Researcher: What surface of the target does this antibody Fv cover?

Modeller: A helical face of a WXG100 family type VII secretion target from Planctomycetaceae, with an acidic stretch beside a patch of small and aliphatic side chains. Every structure and outcome here is a prediction, with no measured affinity behind it.

Researcher: The target sequence is MQIGNLQAGAGKLQDSLERLETTWGRVSDAWRDEQSRRFEEEHLRHVAEDVQAVLPAVAHVVQVLQSAGRELSDC

The starting design is VH: QVQLVESGGGLVQPGGSLRLSCAASGFTLSSVYMSWVRQAPGKGLEWVSAIVGGGGLIYYADSVKGRFTISRDNSKNTLYLQMNSLRAEDTAVYYCARGYSEDGPPSELAVWGQGTLVTVSS VL: QSALTQPASVSGSPGQSITISCTGTSSDIGLLDRVSWYQQHPGKAPKLMIYGVSTRPSGVSNRFSGSKSGNTASLTISGLQAGDEADYYCSSRNYFNFQLVFGTGTKVEIK

Here is the predicted structure of the unmutated complex.
Amino acid sequence: MQIGNLQAGAGKLQDSLERLETTWGRVSDAWRDEQSRRFEEEHLRHVAEDVQAVLPAVAHVVQVLQSAGRELSDC
Amino acid sequence: QVQLVESGGGLVQPGGSLRLSCAASGFTLSSVYMSWVRQAPGKGLEWVSAIVGGGGLIYYADSVKGRFTISRDNSKNTLYLQMNSLRAEDTAVYYCARGYSEDGPPSELAVWGQGTLVTVSS
Amino acid sequence: QSALTQPASVSGSPGQSITISCTGTSSDIGLLDRVSWYQQHPGKAPKLMIYGVSTRPSGVSNRFSGSKSGNTASLTISGLQAGDEADYYCSSRNYFNFQLVFGTGTKVEIK
Repeated sequence: MQIGNLQAGAGKLQDSLERLETTWGRVSDAWRDEQSRRFEEEHLRHVAEDVQAVLPAVAHVVQVLQSAGRELSDC
Repeated sequence: QVQLVESGGGLVQPGGSLRLSCAASGFTLSSVYMSWVRQAPGKGLEWVSAIVGGGGLIYYADSVKGRFTISRDNSKNTLYLQMNSLRAEDTAVYYCARGYSEDGPPSELAVWGQGTLVTVSS
Repeated sequence: QSALTQPASVSGSPGQSITISCTGTSSDIGLLDRVSWYQQHPGKAPKLMIYGVSTRPSGVSNRFSGSKSGNTASLTISGLQAGDEADYYCSSRNYFNFQLVFGTGTKVEIK
């Protein structure tokens, strides 16, 4: 696994989450009942929260691996 | 064809409140990334807040968290910024901006309004 | 939250090329390819010139190009013209908190 692939993957996940939200916006324009609101609150919001929590952790791991790689090369 | 028109700016005392509006035409607000960006007189651009799509993702700058609330009304295709506990530092022209929705990530600000001035002064 | 660092001004003669730098942290610039550049003439709203580090929106002259190396992004304007005199701002997304951040701004002067 190359560190650049982790960075690119994290960027794609962030873009995908935001595209999910814009797609949901278009769907919820046509679907505005209580089922739609509860689906958003109970499912989509949790997906968003989970992704938003994971991405900083991935970024931290990438920084740690880059630092470790630099130290080994300097030996 | 695509337009954003801000309104609601004015003079307000410190500690006061103001609600800005951004009327959108030529597209549906709920299908895009929308943002407020401000610019103090003679200064640079500062991002304020954003709302993505149906409102499941909302972001705020640290300087406005807890004081400002971004929202939208889909029936009027209008974006809002409710500004409470205003400070002199909030004096700026406030722009409404839309993300680039076709081929790019939704957070690049491709369409801008003309701005509305908010002055916070005693 | 800190703004991205840009030079206060850059100047050039008509027809020359100039480059504007934009420096941030790895979480603001280095980790993602989400750098954008905006042009702003006095009294006007900003105009998107570059997004995704190097992509030009439709209608933007090919005299404008963008690049990134490490934590520094660059906007290059070739064939400087009087109409290029404006303020230029970079922007990016912070990787940890997803907030948008603008640069400090650069005034381009034609001399």

Modeller: I'll mark heavy-chain residues H: and light-chain residues L:, numbering each chain sequentially. Residues without a prefix belong to the target. Each design is compared with the reference, the best so far.

Researcher: What happens with H:Thr28His, L:Gly30Arg and L:Phe98Tyr?

Modeller: H:Thr28 grazes Asp29, L:Gly30 grazes Gln7, and L:Phe98 rests against Gln14, Gln52 and Leu55. Predicted affinity is about unchanged, so the start remains the reference. Histidine and arginine stay peripheral, while tyrosine keeps Gln14 and Leu55, apparently doing much the same job as phenylalanine.

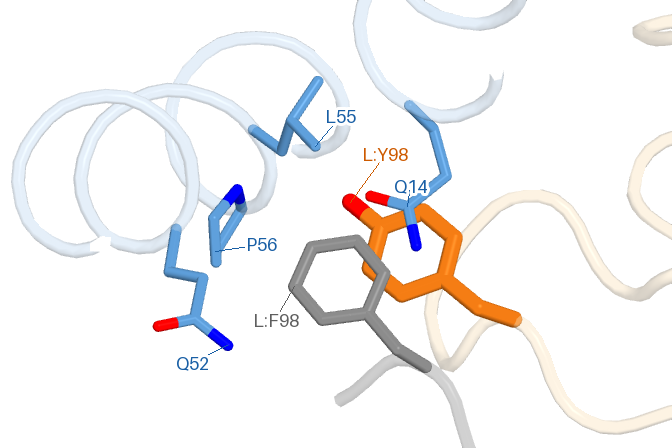
L:Phe98Tyr, with the old side chain gray, the new one orange, and target Gln14, Gln52, Leu55 and Pro56 blue. Throughout, dashed lines are the polar contacts of just the one model drawn; the discussion ignores those that don't recur across predictions.

Researcher: And L:Arg34Ile with L:Phe96Leu?

Modeller: L:Arg34 forms a salt bridge with Asp15, and L:Phe96 covers Pro56 and Ala59. The design scores about level with the reference and is not kept. Leucine retains Ala59, but isoleucine makes no lasting contact, suggesting that this bridge is dispensable here.

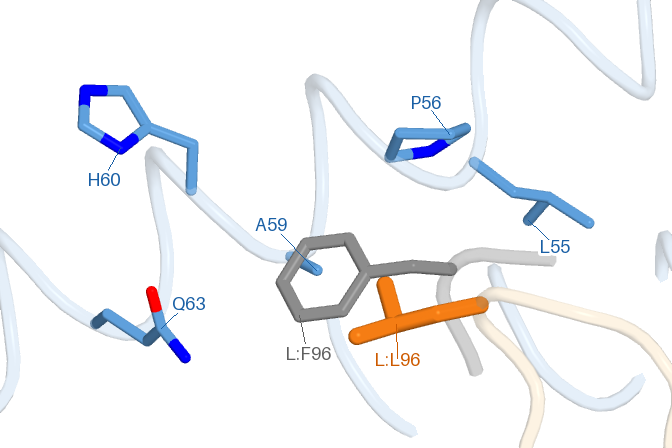
L:Phe96Leu beside target Leu55, Pro56 and Ala59.

Researcher: What about H:Val52Arg, H:Gly54Tyr and L:Phe96Tyr?

Modeller: H:Val52 lies against Glu18 and Glu21, H:Gly54 skims Glu21 and Gly25, and L:Phe96 covers Pro56 and Ala59. Predicted affinity falls. No reliable binding arrangement emerges, so crowding by the larger heavy-chain residues is only a guess.

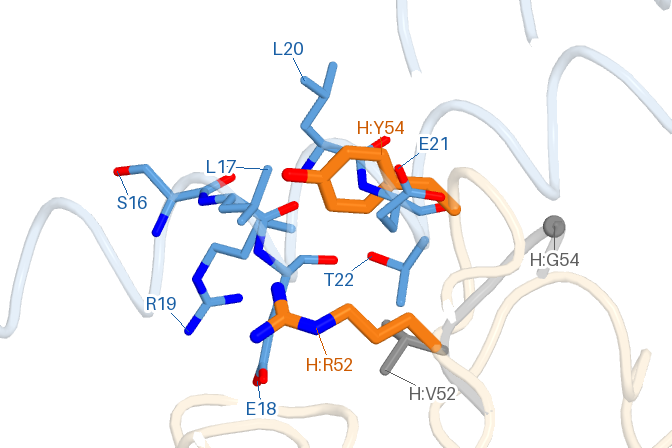
H:Gly54Tyr and H:Val52Arg, overlaid on the reference pose, near target Glu18 and Glu21.

Researcher: How about H:Ser31Thr with H:Gly53Asp?

Modeller: H:Ser31 touches Arg26, while H:Gly53 brushes Glu21, Thr22 and Gly25. This pair scores below the reference. Aspartate might repel Glu21, but the antibody's placement is too uncertain to tell.

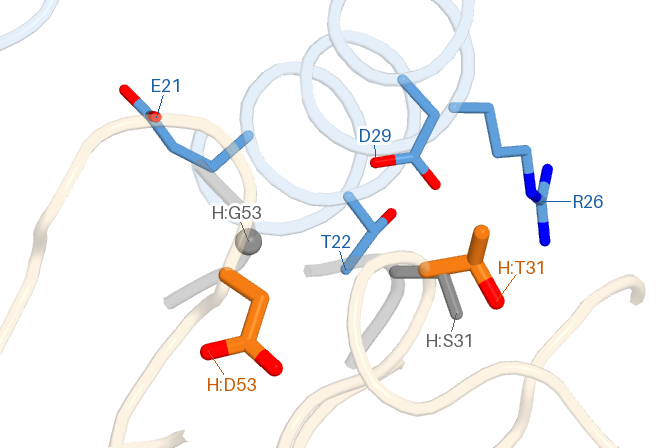
H:Ser31Thr and H:Gly53Asp with target Glu21, Thr22, Arg26 and Asp29.

Researcher: And H:Ser31Gln with H:Gly56Asn?

Modeller: H:Ser31 touches Arg26, and H:Gly56 hydrogen-bonds to Glu21 through its backbone. Predicted affinity rises, and both substitutions enter the reference. Glutamine keeps Arg26 and adds a hydrogen bond to Asp29. Asparagine preserves the backbone bond and adds hydrogen bonds to Glu21, Glu40 and Arg45. An amide both donates and accepts, which probably suits these mixed charges.

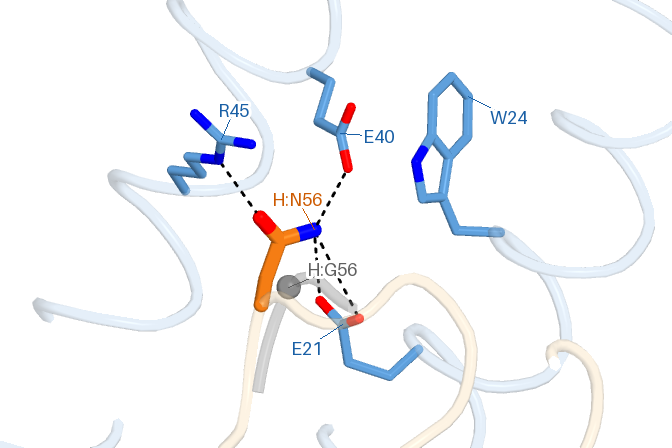
H:Gly56Asn among target Glu21, Trp24, Glu40 and Arg45.

Researcher: What do H:Tyr100Asp, L:Ile29Val and L:Leu32Tyr do?

Modeller: H:Tyr100 and L:Ile29 have no stable target contact, while L:Leu32 grazes Gln7, Gly11 and Gln14. The combination is predicted to strengthen binding, and all three carry forward. L:Tyr32 lies against Gly11, Lys12 and Asp15, hydrogen-bonding to Asp15. Its ring plausibly fills the space over glycine, though the other substitutions, still without steady contacts, could contribute indirectly.

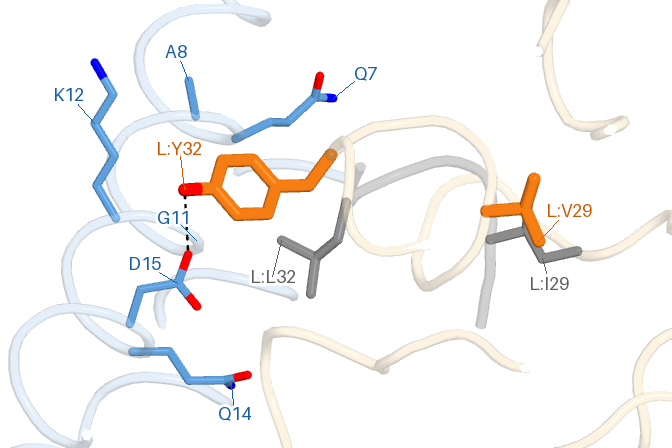
L:Leu32Tyr and L:Ile29Val with target Gly11, Lys12 and Asp15.

Researcher: What about H:Gly99Arg alone?

Modeller: The glycine makes no lasting contact. This design scores above the reference and replaces it. Arginine forms a salt bridge with Glu18, which apparently outweighs the loop's lost backbone hydrogen bonds to Arg19. A long, positive side chain can reach an acid that glycine cannot.

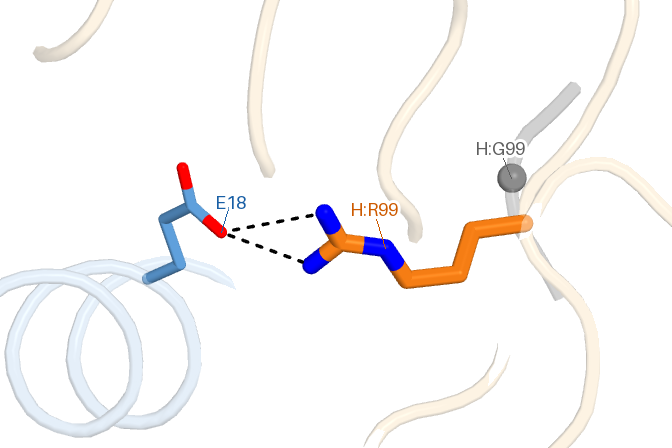
H:Gly99Arg and target Glu18.

Researcher: And L:Gly30Leu with L:Phe96Gly?

Modeller: L:Gly30 has no steady partner, while L:Phe96 now contacts Gln7, Ala10, Leu55, Val58 and Ala59. Predicted affinity rises, and both are kept. Leucine finds no partner either, and glycine only skims Leu55, Pro56 and Ala59. The contacts don't explain the gain; perhaps glycine lets the loop settle differently.

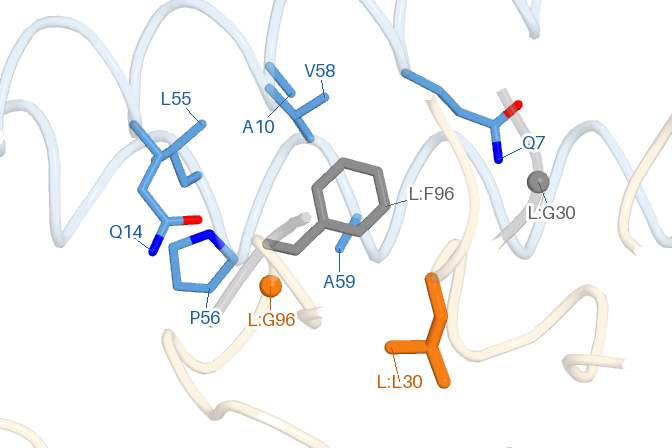
L:Phe96Gly and L:Gly30Leu with target Gln7, Ala10, Leu55 and Ala59.

Researcher: How do H:Arg99Met, L:Ser26Thr and L:Arg34Lys fare?

Modeller: H:Arg99 pairs with Glu18, L:Ser26 brushes Gln66, and L:Arg34 pairs with Asp15. The set is predicted to weaken binding. Lysine preserves its bridge, but methionine and threonine lose contact, and L:Arg93 loses its bridge to Asp15. Reduced charge pairing is the likely cost.

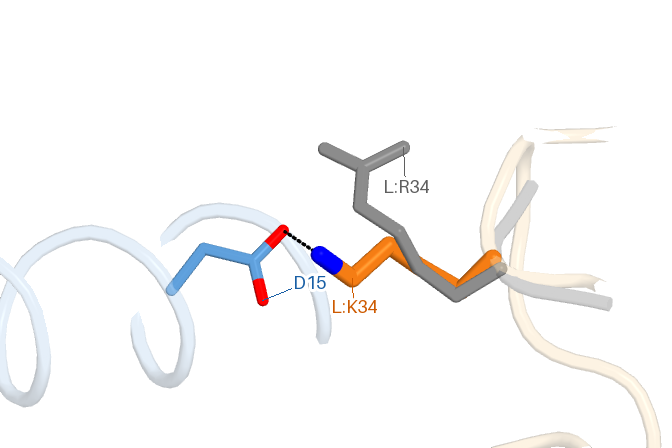
L:Arg34Lys and target Asp15.

Researcher: What about H:Ser30Pro, L:Ser26Lys and L:Val29Ala?

Modeller: H:Ser30 hydrogen-bonds to Asp29, L:Ser26 brushes Gln66, and L:Val29 now sits against Val62. Predicted affinity falls sharply. Proline touches Gly25 but cannot donate a hydrogen bond, and neither lysine nor alanine engages the target. L:Tyr95 also loses Ala10 and Ala59, so losses on both chains probably add up.

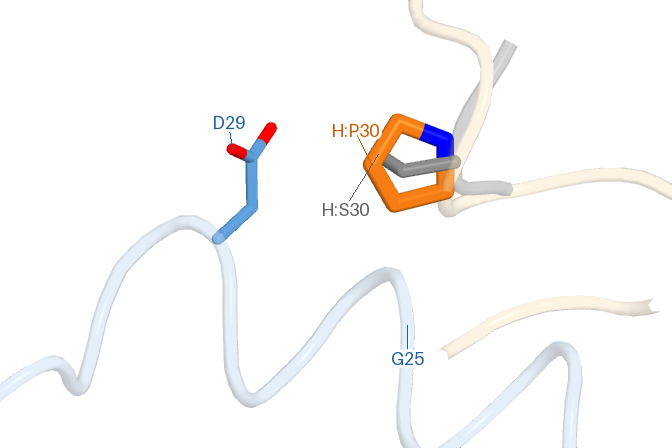
H:Ser30Pro beside target Gly25 and Asp29.

Researcher: And H:Asn56Asp with H:Tyr59Thr?

Modeller: H:Asn56 hydrogen-bonds to Glu21, Glu40 and Arg45, and H:Tyr59 to Glu18. The design scores far below the reference. Aspartate gains a salt bridge with Arg45 but sits close to Glu21 and Glu40, while threonine loses Glu18 and merely grazes Gln52. Both repulsion and the missing tyrosine may matter.

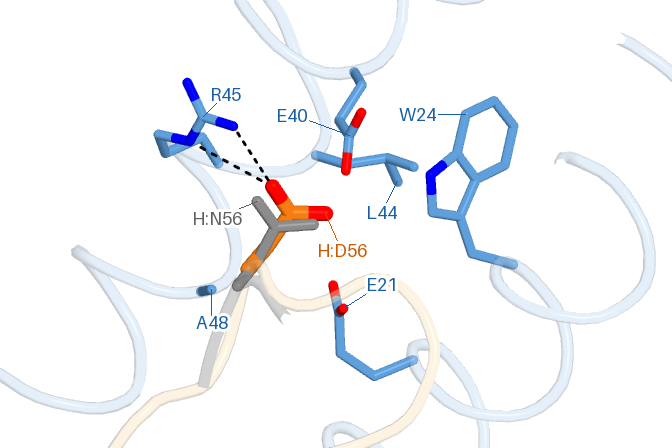
H:Asn56Asp among target Glu21, Glu40 and Arg45.

Researcher: What follows from H:Gln31Ser with L:Val29Ser?

Modeller: H:Gln31 touches Arg26 and hydrogen-bonds to Asp29, while L:Val29 meets Val62. Predicted affinity falls. H:Ser31 keeps only Arg26, and L:Ser29, small and polar, loses the hydrophobic contact. Either loss could be responsible.

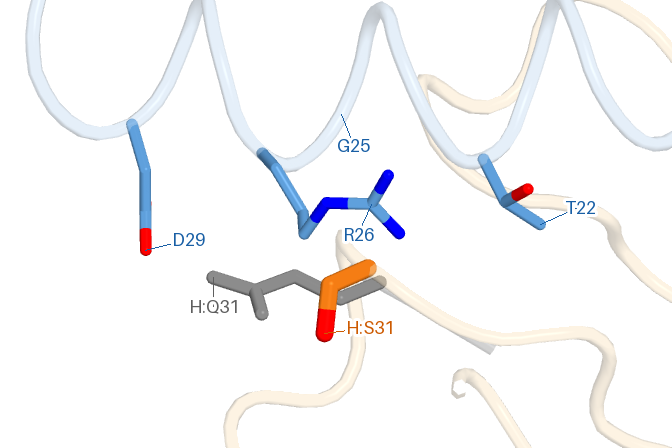
H:Gln31Ser beside target Arg26 and Asp29.

Researcher: And L:Tyr32Arg with L:Phe98Leu?

Modeller: L:Tyr32 lies over Gly11, and L:Phe98 over Gln52, Leu55 and Pro56. This scores below the reference. Arginine instead reaches Ala8 and the backbone of Gly4, while leucine keeps Leu55 and picks up Ala10 and Gln14. These contacts seem not to replace the broad packing of the rings.

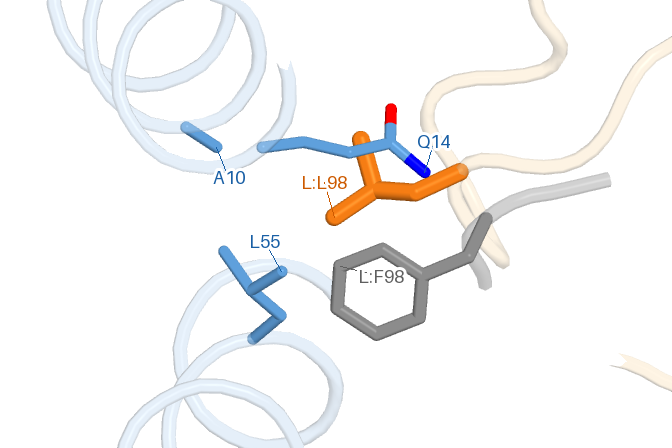
L:Phe98Leu near target Ala10, Gln14 and Leu55, with the old binder overlaid on the new pose.

Researcher: What if H:Gln31Ser comes with L:Tyr32Phe?

Modeller: H:Gln31 contacts Arg26 and Asp29, and L:Tyr32 covers Gly11. Predicted affinity holds roughly steady, and the reference stays. The Asp29 bond and the steady Gly11 contact both disappear, so neither looks essential. That points to L:Val29Ser as the likelier cost in the earlier pairing.

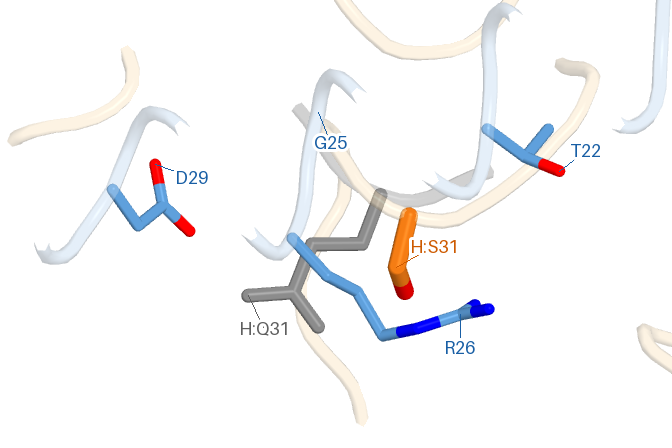
H:Gln31Ser with target Thr22, Gly25, Arg26 and Asp29.

Researcher: How about H:Pro106Lys alone?

Modeller: The proline rests on Asp15. Replacing it is predicted to weaken binding. Lysine finds no stable partner despite the nearby acids, and L:Arg93 loses its Asp15 bridge. Proline's rigidity may help organize this region.

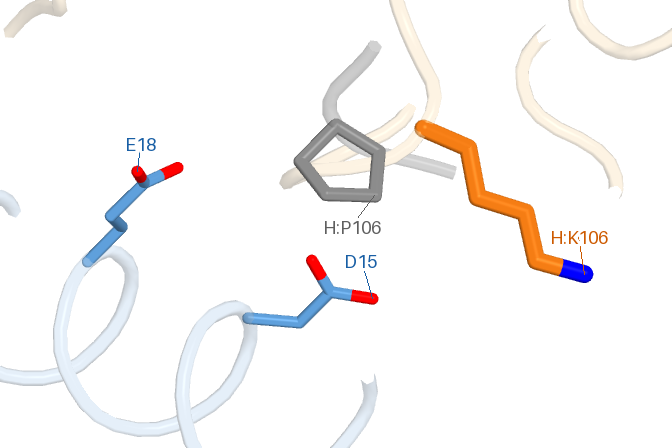
H:Pro106Lys near target Asp15 and Glu18.

Researcher: And H:Tyr33Arg, L:Ser27Tyr and L:Tyr95Met?

Modeller: H:Tyr33 touches Glu18, the backbone of L:Ser27 hydrogen-bonds to Gln63, and L:Tyr95 spans Gln7, Ala10, Val58 and Ala59. Predicted affinity falls. Yet arginine bridges to Glu18, the new tyrosine bonds to Gln63, and methionine trades Ala10 for Val62. The cause is unclear, although L:Phe98 losing Gln52 and Pro56 suggests disturbed packing.

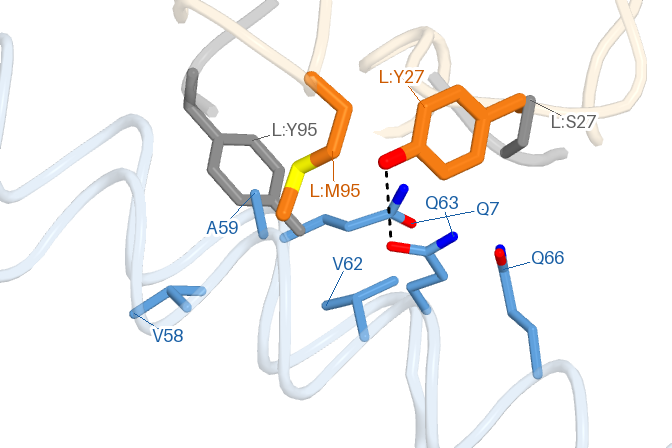
L:Tyr95Met and L:Ser27Tyr near target Val58, Ala59, Val62 and Gln63, with the old binder overlaid on the new pose.

Researcher: What do H:Ser30Asp, H:Leu57Ile and L:Tyr32His do?

Modeller: H:Ser30 bonds to Asp29, H:Leu57 lies against Leu17, Glu18, Glu21 and Gln52, and L:Tyr32 covers Gly11. The design scores far below the reference. Aspartate faces the like-charged Asp29, isoleucine loses Glu18 and Gln52, and histidine shifts to Ala8. Repulsion probably compounds a poorer fit.

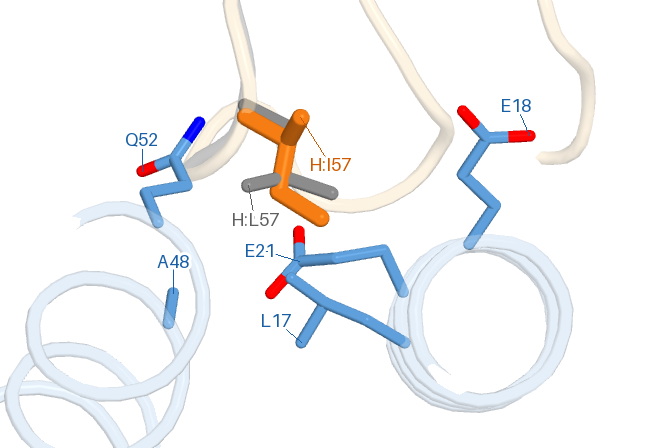
H:Leu57Ile among target Leu17, Glu18, Glu21 and Gln52.

Researcher: And H:Asn56Pro, L:Tyr32Lys and L:Phe98Thr?

Modeller: H:Asn56 links Glu21, Glu40 and Arg45, L:Tyr32 covers Gly11, and L:Phe98 covers Gln52, Leu55 and Pro56. Predicted affinity falls steeply. Proline only skims Glu21 and Gln52, and H:Gly54 and H:Gly55 lose their backbone bonds to Glu21. Lysine disengages, and threonine touches only Gln14. Lost hydrogen bonding and lost aromatic packing likely both contribute.

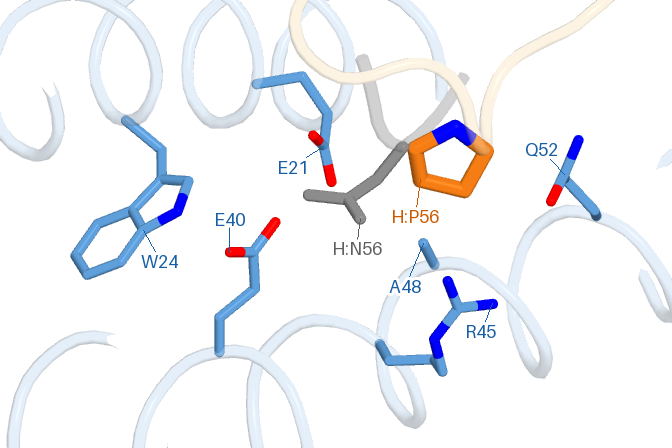
H:Asn56Pro with target Glu21, Glu40, Arg45 and Gln52.

Researcher: Which design is best overall?

Modeller: The one carrying H:Ser31Gln, H:Gly56Asn, H:Gly99Arg, H:Tyr100Asp, L:Ile29Val, L:Gly30Leu, L:Leu32Tyr and L:Phe96Gly. It scores far above the start, with a confidently predicted interface.

Its sequence is VH: QVQLVESGGGLVQPGGSLRLSCAASGFTLSQVYMSWVRQAPGKGLEWVSAIVGGGNLIYYADSVKGRFTISRDNSKNTLYLQMNSLRAEDTAVYYCARRDSEDGPPSELAVWGQGTLVTVSS VL: QSALTQPASVSGSPGQSITISCTGTSSDVLLYDRVSWYQQHPGKAPKLMIYGVSTRPSGVSNRFSGSKSGNTASLTISGLQAGDEADYYCSSRNYGNFQLVFGTGTKVEIK

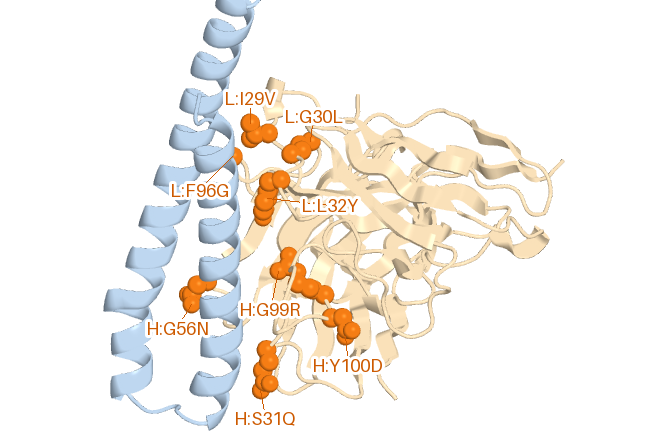
The whole final complex, with the target pale blue, the binder pale orange, and side chains that differ from the start as orange spheres.

Researcher: So what does this target want from a binder?

Modeller: Along the acidic stretch, the predictions favor well-placed positive charges and hydrogen-bond donors. H:Arg99 against Glu18 is the clearest case, since its gain is isolated. Around it, L:Arg93 pairs with Asp15 and Glu18, H:Tyr59 bonds to Glu18, H:Ser30 bonds to Asp29, and the neutral amide of H:Asn56 links Glu21, Glu40 and Arg45.

On the nonpolar surface, they favor rings at L:Tyr95 and L:Phe98, with aliphatic L:Val29 against Val62 and H:Leu57 against Leu17, though that evidence comes from combined substitutions. Bulk is not needed everywhere, as L:Gly96 suggests.

They argue against acids or proline at H:30 and H:56, shrinking L:Val29, and perhaps crowding the loop around H:Val52. Positive charge alone is not enough: lysine in place of H:Pro106 finds no partner and lowers predicted affinity.